Interviewer: What are the two chains here? The target is an SRPBCC domain-containing protein from Actinomycetota: MTTTSPLAPVSAEAVVPVDPATAFDWYVHRPGRRHPAEGLSGRPSEIVYEPVVGGRWYERSDDGAEHDWGLVLEWDPPRRLVLAWMVGAVDGEWRFDPDPTHASRAELTFDAVEGGTRVRVVHDGLEAHGTGAESIRRGASTGWPEDLRDLARCVEDLVPGR
The binder is a 68-residue minibinder, and this is its starting sequence: RRFDRFDDEDFWYELWEEMRQEFQRELERMFREAARRGGKISKEEKREIVREVWREYYEQFRELRERR
How does it sit?

Designer: Two binder helices lie across the target. On helix 1, Trp16 covers the target's Leu71, Met86, Phe96 and Pro98, while Phe23, Leu27 and Phe31 run along Gly54 and Val53. On helix 2, Phe61 rests on Pro98, Asp99 and Pro100, and Lys43, Arg47 and Arg65 pair with the acids Asp76, Glu74 and Asp99. Nobody has measured any of this in a laboratory: the structures and the binding verdicts alike are computed.

Interviewer: The first round joins two helix 2 mutations, V50T + F61W. Is the pair a gain or a loss for binding?

Designer: Val50 touches the target's Val53 and Leu73; Phe61 covers Pro98, Asp99 and Pro100. The prediction is a gain, so the double mutant becomes the reference. Thr50 keeps only Val53, Trp61 covers the same three residues, and binder Glu9 loses its salt bridge with Arg95. The larger aromatic surface at 61 may help, but the round can't separate the two mutations.

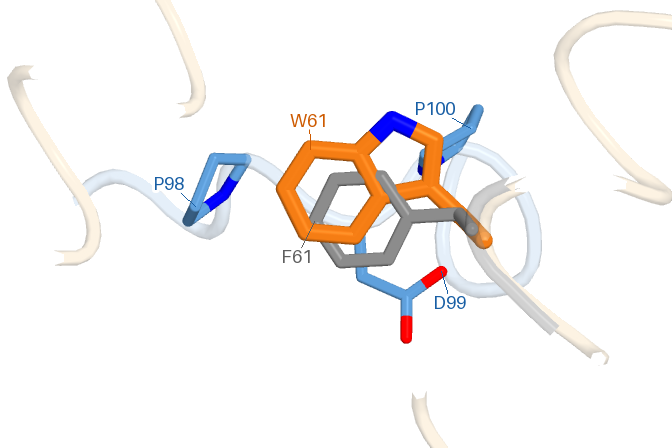
F61W beside the target's Pro98, Asp99 and Pro100, with the old side chain gray, the new one orange and the target's residues blue. Each close-up shows one of several predicted models, with close polar atoms joined by dashes; the text follows the consensus of the predictions, so the two can differ.

Interviewer: Next is R2K + K43Y. Does binding to the target go down?

Designer: Arg2, in the loop before helix 1, has no steady contact. Lys43, at the start of helix 2, forms a salt bridge with the target's Asp76. Yes, predicted binding goes down, and the reference stays. Tyr43 turns to Arg80 instead, with a hydrogen bond, and Lys2 still touches nothing. Losing the positive charge opposite Asp76 is a likely reason.

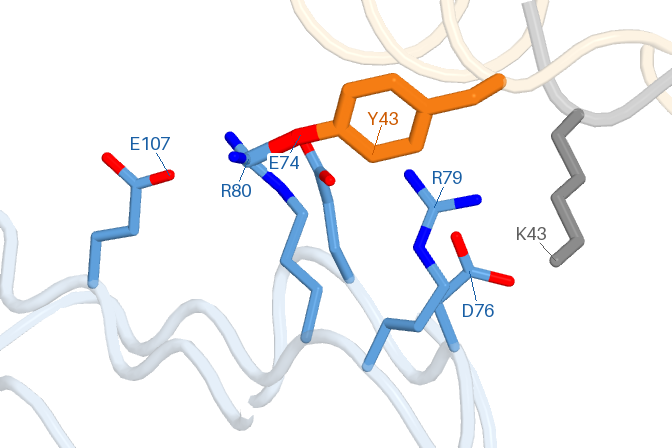
K43Y near the target's Glu74, Asp76, Arg79, Arg80 and Glu107.

Interviewer: Then R47P + R65L, both on helix 2. Stronger or weaker?

Designer: Arg47 forms salt bridges with the target's Glu74 and Asp76, and Arg65 forms one with Asp99. Weaker, by a wide margin, according to the model; the reference is unchanged. No trustworthy placement comes out for the variant, so there are no new contacts to read. Both mutations remove a positive charge that faces acids, which probably hurts.

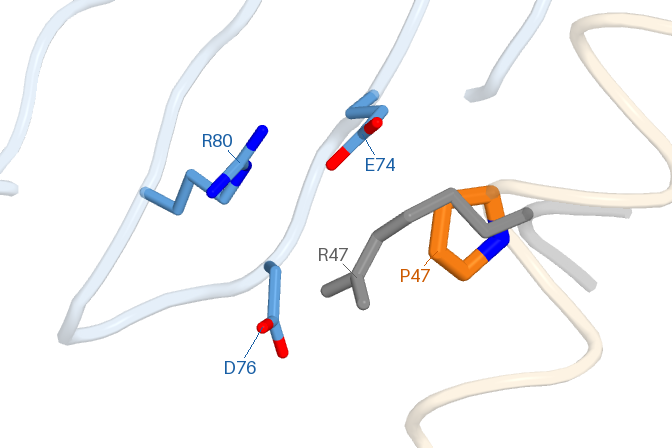
R47P near the target's Glu74, Asp76 and Arg80.

Interviewer: Y13D comes alone, on helix 1. Does it look like a gain or a loss?

Designer: Tyr13 only grazes the target's Asp68 in the reference. It looks like a loss, and a large one in the prediction, so Tyr13 stays. Asp13 makes no steady contact, although Thr50 picks up Leu73. An acid placed near the target's own acid, Asp68, is probably unwelcome.

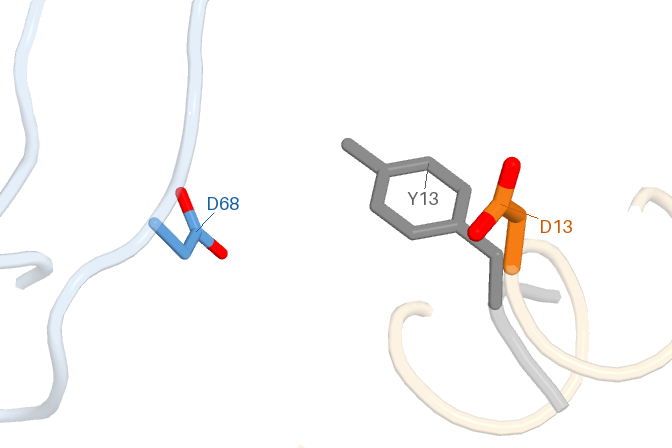
Y13D near the target's Asp68.

Interviewer: W61Y is also a single mutation. After it, is binding going down?

Designer: Trp61 lies over the target's Pro98, Asp99 and Pro100. Yes, steeply down, by prediction, and Trp61 is kept. The variant has no dependable pose of its own. A smaller aromatic side chain, with less surface to offer the two prolines, is the plausible cause.

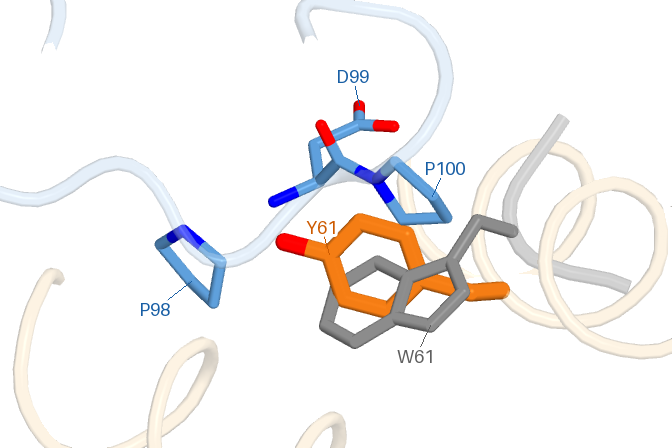
W61Y near the target's Pro98, Asp99 and Pro100, with the variant laid onto the earlier design's pose.

Interviewer: Y58M, one mutation on helix 2. Which word fits, stronger or weaker?

Designer: Tyr58 rests on the target's Thr101. Stronger, the model says, and Y58M joins the reference. Met58 reaches Pro100 as well as Thr101. Nearby, Trp54 gains Leu71 and Arg62 gains Thr101. A flexible, nonpolar side chain seems to suit this edge.

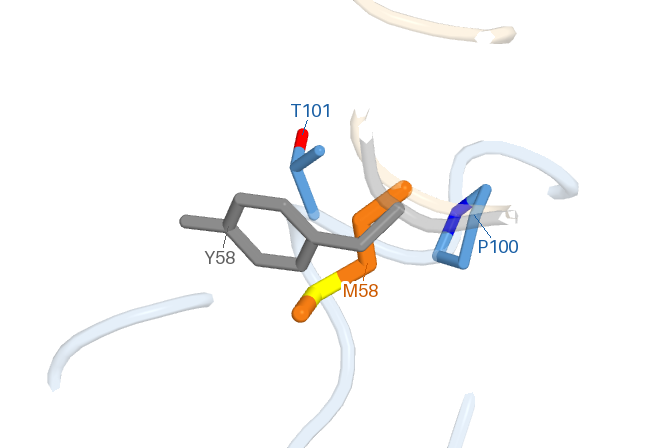
Y58M near the target's Pro100 and Thr101.

Interviewer: Now three at once: R20L + F23Y on helix 1 and R62E on helix 2. Gain or loss?

Designer: Arg20 lies on the target's Leu71 but close to Arg56, a like charge. Phe23 touches Gly54 and Leu71, and Arg62 touches Thr101. Seemingly neither: the prediction is about level, and the reference stands. Leu20 keeps Leu71, Tyr23 keeps only Gly54, and Glu62 keeps Thr101. The side chain of Gln24 now bonds to the backbone of Gly54, while Trp16 loses its hydrogen bond to Asp68. Gains and losses may simply offset each other.

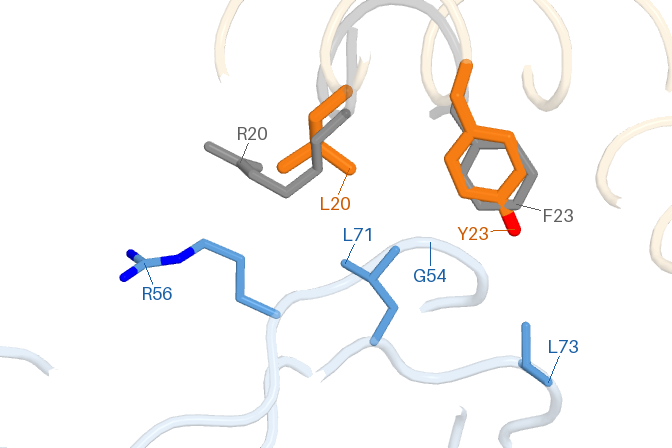
R20L and F23Y near the target's Gly54, Arg56, Leu71 and Leu73.

Interviewer: Helix 1 again, with R20A + Q24N + F31Q. Does binding drop?

Designer: Arg20 covers Leu71 and sits near Arg56, Gln24 touches Gly54, and Phe31 touches Val53, all on the target. Yes, predicted binding drops a long way, and the reference holds. The model can't place this variant reliably. All three side chains get smaller, and one also turns polar against a valine, so lost surface is a fair guess, with no way to divide the blame.

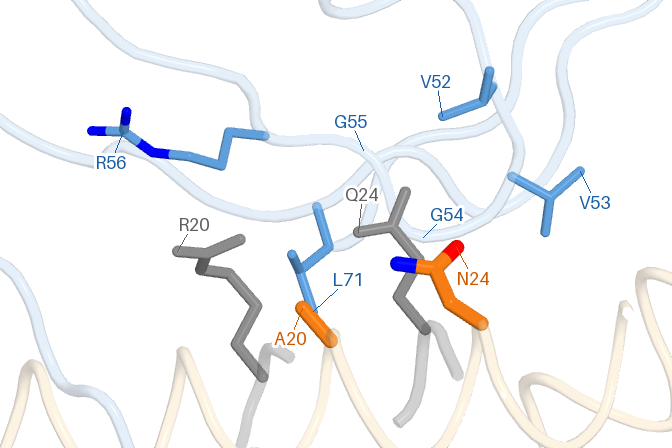
R20A and Q24N near the target's Val52, Val53, Gly54, Gly55, Arg56 and Leu71, with the variant laid onto the earlier design's pose.

Interviewer: Y13H + Q24K + K43V: stronger or weaker?

Designer: In the present reference, Tyr13 has a hydrogen bond to the target's Asp68 and lies on Phe96. Gln24 touches Gly54, and Lys43 pairs with Asp76. Weaker, in the prediction, so none is carried forward. His13 finds no steady contact, Lys24 still touches Gly54, and Val43 touches Asp76 without a charge to offer it. Thr50 gains Leu73. The lost contacts at 13 and 43 are both suspects.

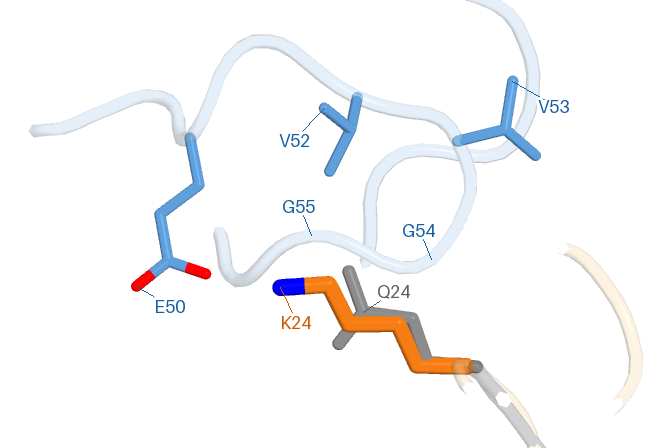
Q24K near the target's Glu50, Val52, Val53, Gly54 and Gly55.

Interviewer: On helix 2, K43Q + Y57F + M58I. Would you call it a gain or a loss?

Designer: Lys43 has its salt bridge with the target's Asp76, Tyr57 lies on Pro100, and Met58 covers Pro100 and Thr101. A loss, and a large one as modelled; the reference stays. Yet all three new residues touch the same target residues as before. What goes is the Asp76 salt bridge and, over on helix 1, Tyr13's hydrogen bond to Asp68. The missing charge at 43 may contribute, but the contacts don't account for so big a fall.

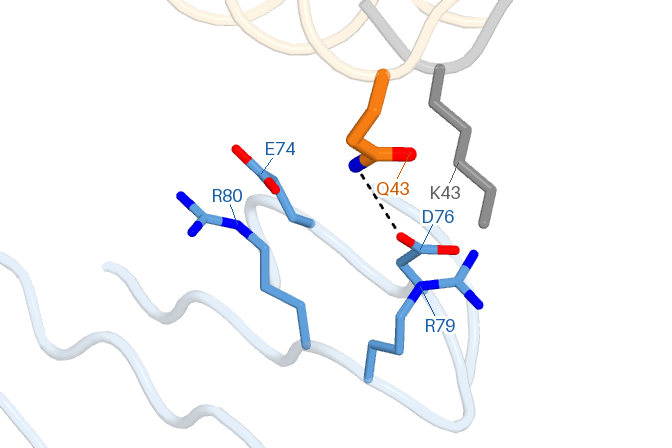
K43Q near the target's Glu74, Asp76, Arg79 and Arg80.

Interviewer: W16I + R47N + W61A spans both helices. Is binding going down?

Designer: Trp16 covers the target's Leu71, Met86, Phe96 and Pro98 and bonds to Asp68. Arg47 pairs with Glu74, and Trp61 covers Pro98, Asp99 and Pro100. Down, and far down, the computation suggests. The reference is untouched. No credible pose emerges. Two big aromatic side chains and a charge disappear together, which is probably reason enough, though their shares are unknown.

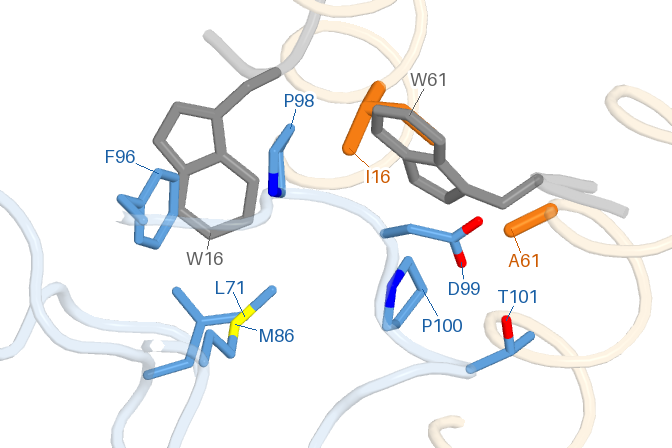
W16I and W61A near the target's Leu71, Met86, Phe96, Pro98, Asp99, Pro100 and Thr101.

Interviewer: What about W16M + W61F, at the same two tryptophans? Stronger or weaker?

Designer: The old contacts are those I just gave for Trp16 and Trp61. Much weaker, on the model's reckoning, and both tryptophans remain. Met16 keeps only Phe96 and Pro98, whereas Phe61 still covers its three residues. Arg20's side chain gains a hydrogen bond to the backbone of Gly54, but Tyr13 loses the one to Asp68 and Phe23 loses Leu71. The reduced aromatic surface probably costs binding; which position matters more is unclear.

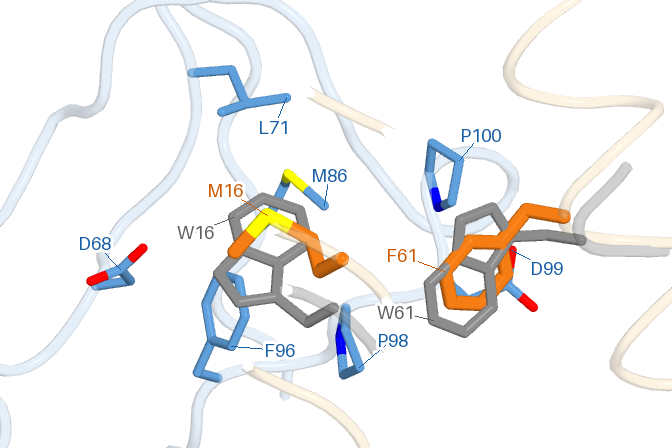
W16M and W61F near the target's Asp68, Leu71, Met86, Phe96, Pro98, Asp99 and Pro100.

Interviewer: Two on helix 1, E9F + R20Y. A gain or a loss?

Designer: Glu9 forms a salt bridge with the target's Arg95, and Arg20 covers Leu71 near Arg56. A heavy loss is predicted, and the reference carries on. The whole pose shifts. Phe9 has no steady contact, Tyr20 moves to Leu73 and Glu74, and Trp16 loses its hydrogen bond to Asp68. Leaving Arg95 without its acid partner may hurt, but the shift blurs any single cause.

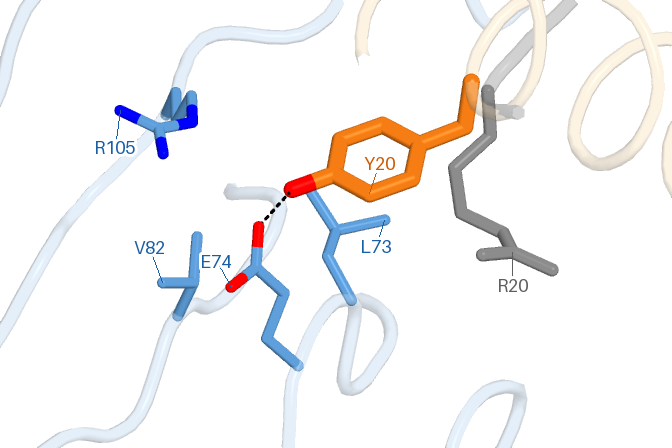
R20Y near the target's Leu73, Glu74, Val82 and Arg105, with the old binder laid onto the new pose.

Interviewer: And R47Y + W61M, on helix 2: does binding fall?

Designer: Arg47 has its salt bridge with the target's Glu74, and Trp61 covers Pro98, Asp99 and Pro100. It falls sharply, by prediction, so the reference keeps both residues. Tyr47 still touches Glu74 but without the charge. Met61 keeps Asp99 and Pro100 and lets go of Pro98, and Tyr13's bond to Asp68 is lost too. A missing charge and a missing aromatic are both likely contributors.

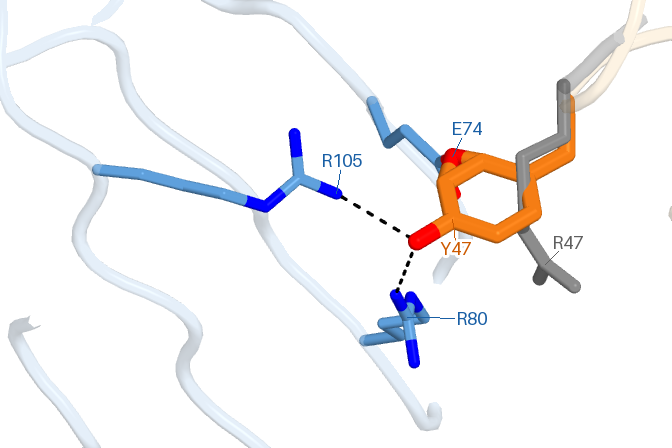
R47Y near the target's Glu74, Arg80 and Arg105.

Interviewer: W16Y + L27V + Y57F: which is it, stronger or weaker?

Designer: Trp16 has the broad contact described earlier, Leu27 touches the target's Val53, and Tyr57 lies on Pro100. Stronger, according to the prediction, and all three mutations enter the reference. Tyr16 keeps Leu71, Met86, Phe96 and Pro98 but not Asp68. Val27 and Phe57 keep their old contacts. Arg20's side chain now bonds to the backbone of Gly54, Phe23 trades Leu71 for Val53, and Gln24 adds Val52. Position 16 stays aromatic, which may be why the change is tolerated; the gain itself can't be assigned to one mutation.

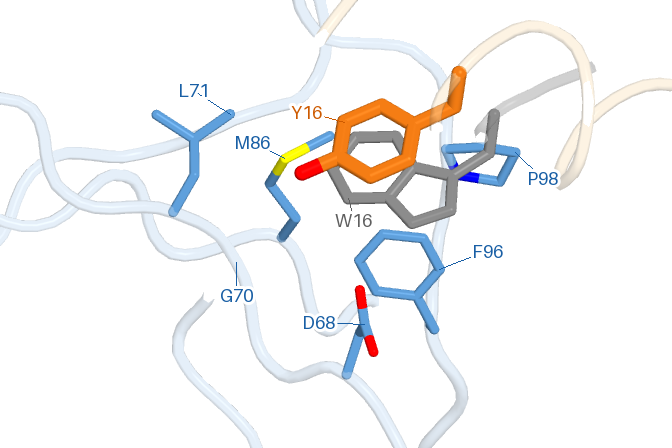
W16Y near the target's Asp68, Gly70, Leu71, Met86, Phe96 and Pro98.

Interviewer: On that new reference, F11Y + Y13P + R62E. Gain or loss?

Designer: Phe11 has no steady contact. Tyr13 bonds to the target's Asp68 and lies on Phe96, and Arg62 rests on Thr101. A loss, the model predicts, and the reference stays. Tyr11 still touches nothing, Pro13 has no steady contact, and Glu62 just brushes Thr101. Tyr16 also loses Leu71, and Trp61 loses a hydrogen bond to Asp99. The missing tyrosine at 13 is a reasonable suspect, not an isolated one.

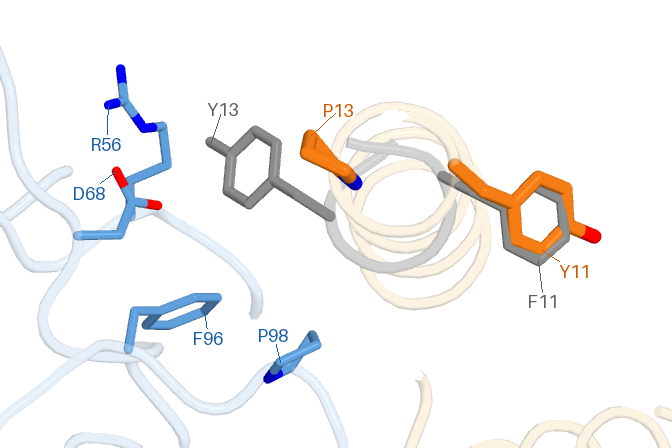
Y13P and F11Y near the target's Arg56, Asp68, Phe96 and Pro98.

Interviewer: W12F + R62E, one on each helix. Does binding go down?

Designer: Trp12 only skims the target's Pro98, and Arg62 lies on Thr101. No, it stays about level in the prediction, and the reference is unchanged. Phe12 skims Pro98 in the same way, and Glu62 still lies on Thr101. With contacts so alike, a flat result is unsurprising.

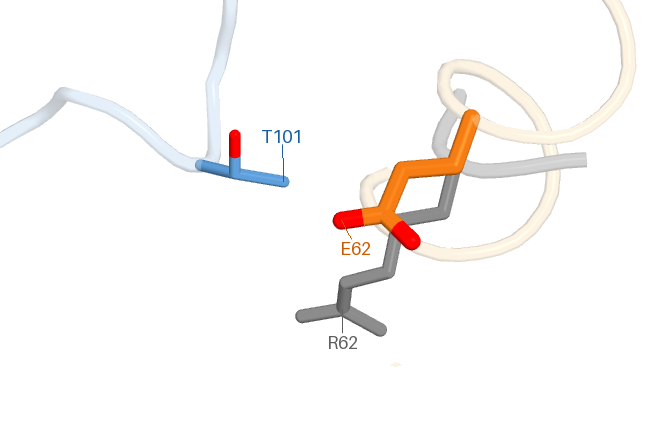
R62E near the target's Thr101.

Interviewer: E59R, a single mutation on helix 2. Stronger or weaker?

Designer: Glu59 has no steady contact with the target. Neither; the two are predicted to be about equal, and Glu59 stays. Arg59 has no steady contact either, so even a reversed charge seems to matter little here.

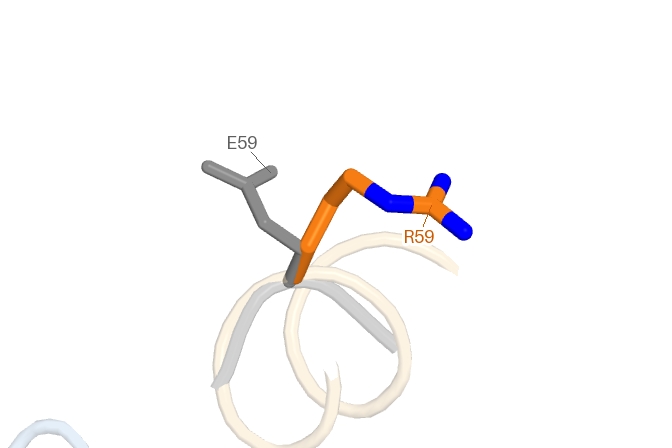
E59R on helix 2, where no target residue is close enough to be drawn.

Interviewer: Which design is the overall best, then?

Designer: The reference formed by W16Y + L27V + Y57F on top of V50T + F61W and Y58M. Its binding is predicted to be far stronger than the starting design's. Its sequence: RRFDRFDDEDFWYELYEEMRQEFQREVERMFREAARRGGKISKEEKREITREVWREFMEQWRELRERR

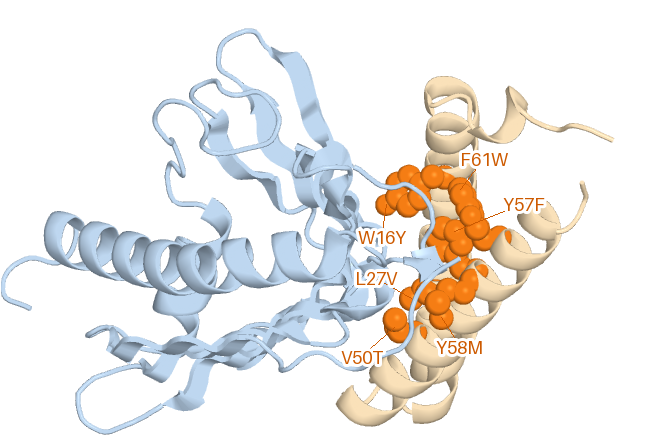
The whole final complex, target pale blue and binder pale orange, with the side chains that differ from the start as orange spheres.

Interviewer: What does this target want from a binder?

Designer: The predictions favor broad aromatic side chains over its nonpolar patch. Position 61 is the clearest case: tryptophan is preferred over Pro98, Asp99 and Pro100, and Tyr alone, or Phe, Met and Ala in company, all look much weaker. Position 16 favors Trp or Tyr against Leu71, Met86, Phe96 and Pro98; Ile and Met fare badly, though always alongside a change at 61. Met suits 58, and modest nonpolar side chains at 27 and 57 sit well on Val53 and Pro100.

Interviewer: And the charged positions?

Designer: Keep positive charge facing the target's acids: Lys43 by Asp76, Arg47 by Glu74, Arg65 by Asp99. Every replacement there is predicted to be weaker, though always with companions. Tyr13 is worth keeping near Asp68 and Phe96, and an acid there should be avoided. Glu9 opposite Arg95 looks useful, with less certainty. Position 20 accepts Leu in a level round, while Ala and Tyr appear only in poor combinations.

Interviewer: Where is there freedom?

Designer: At 59, and apparently at 12 and 62, where changes leave the prediction about level. The costly habits are shrinking the aromatics at 16 and 61 and removing the positive charges on helix 2.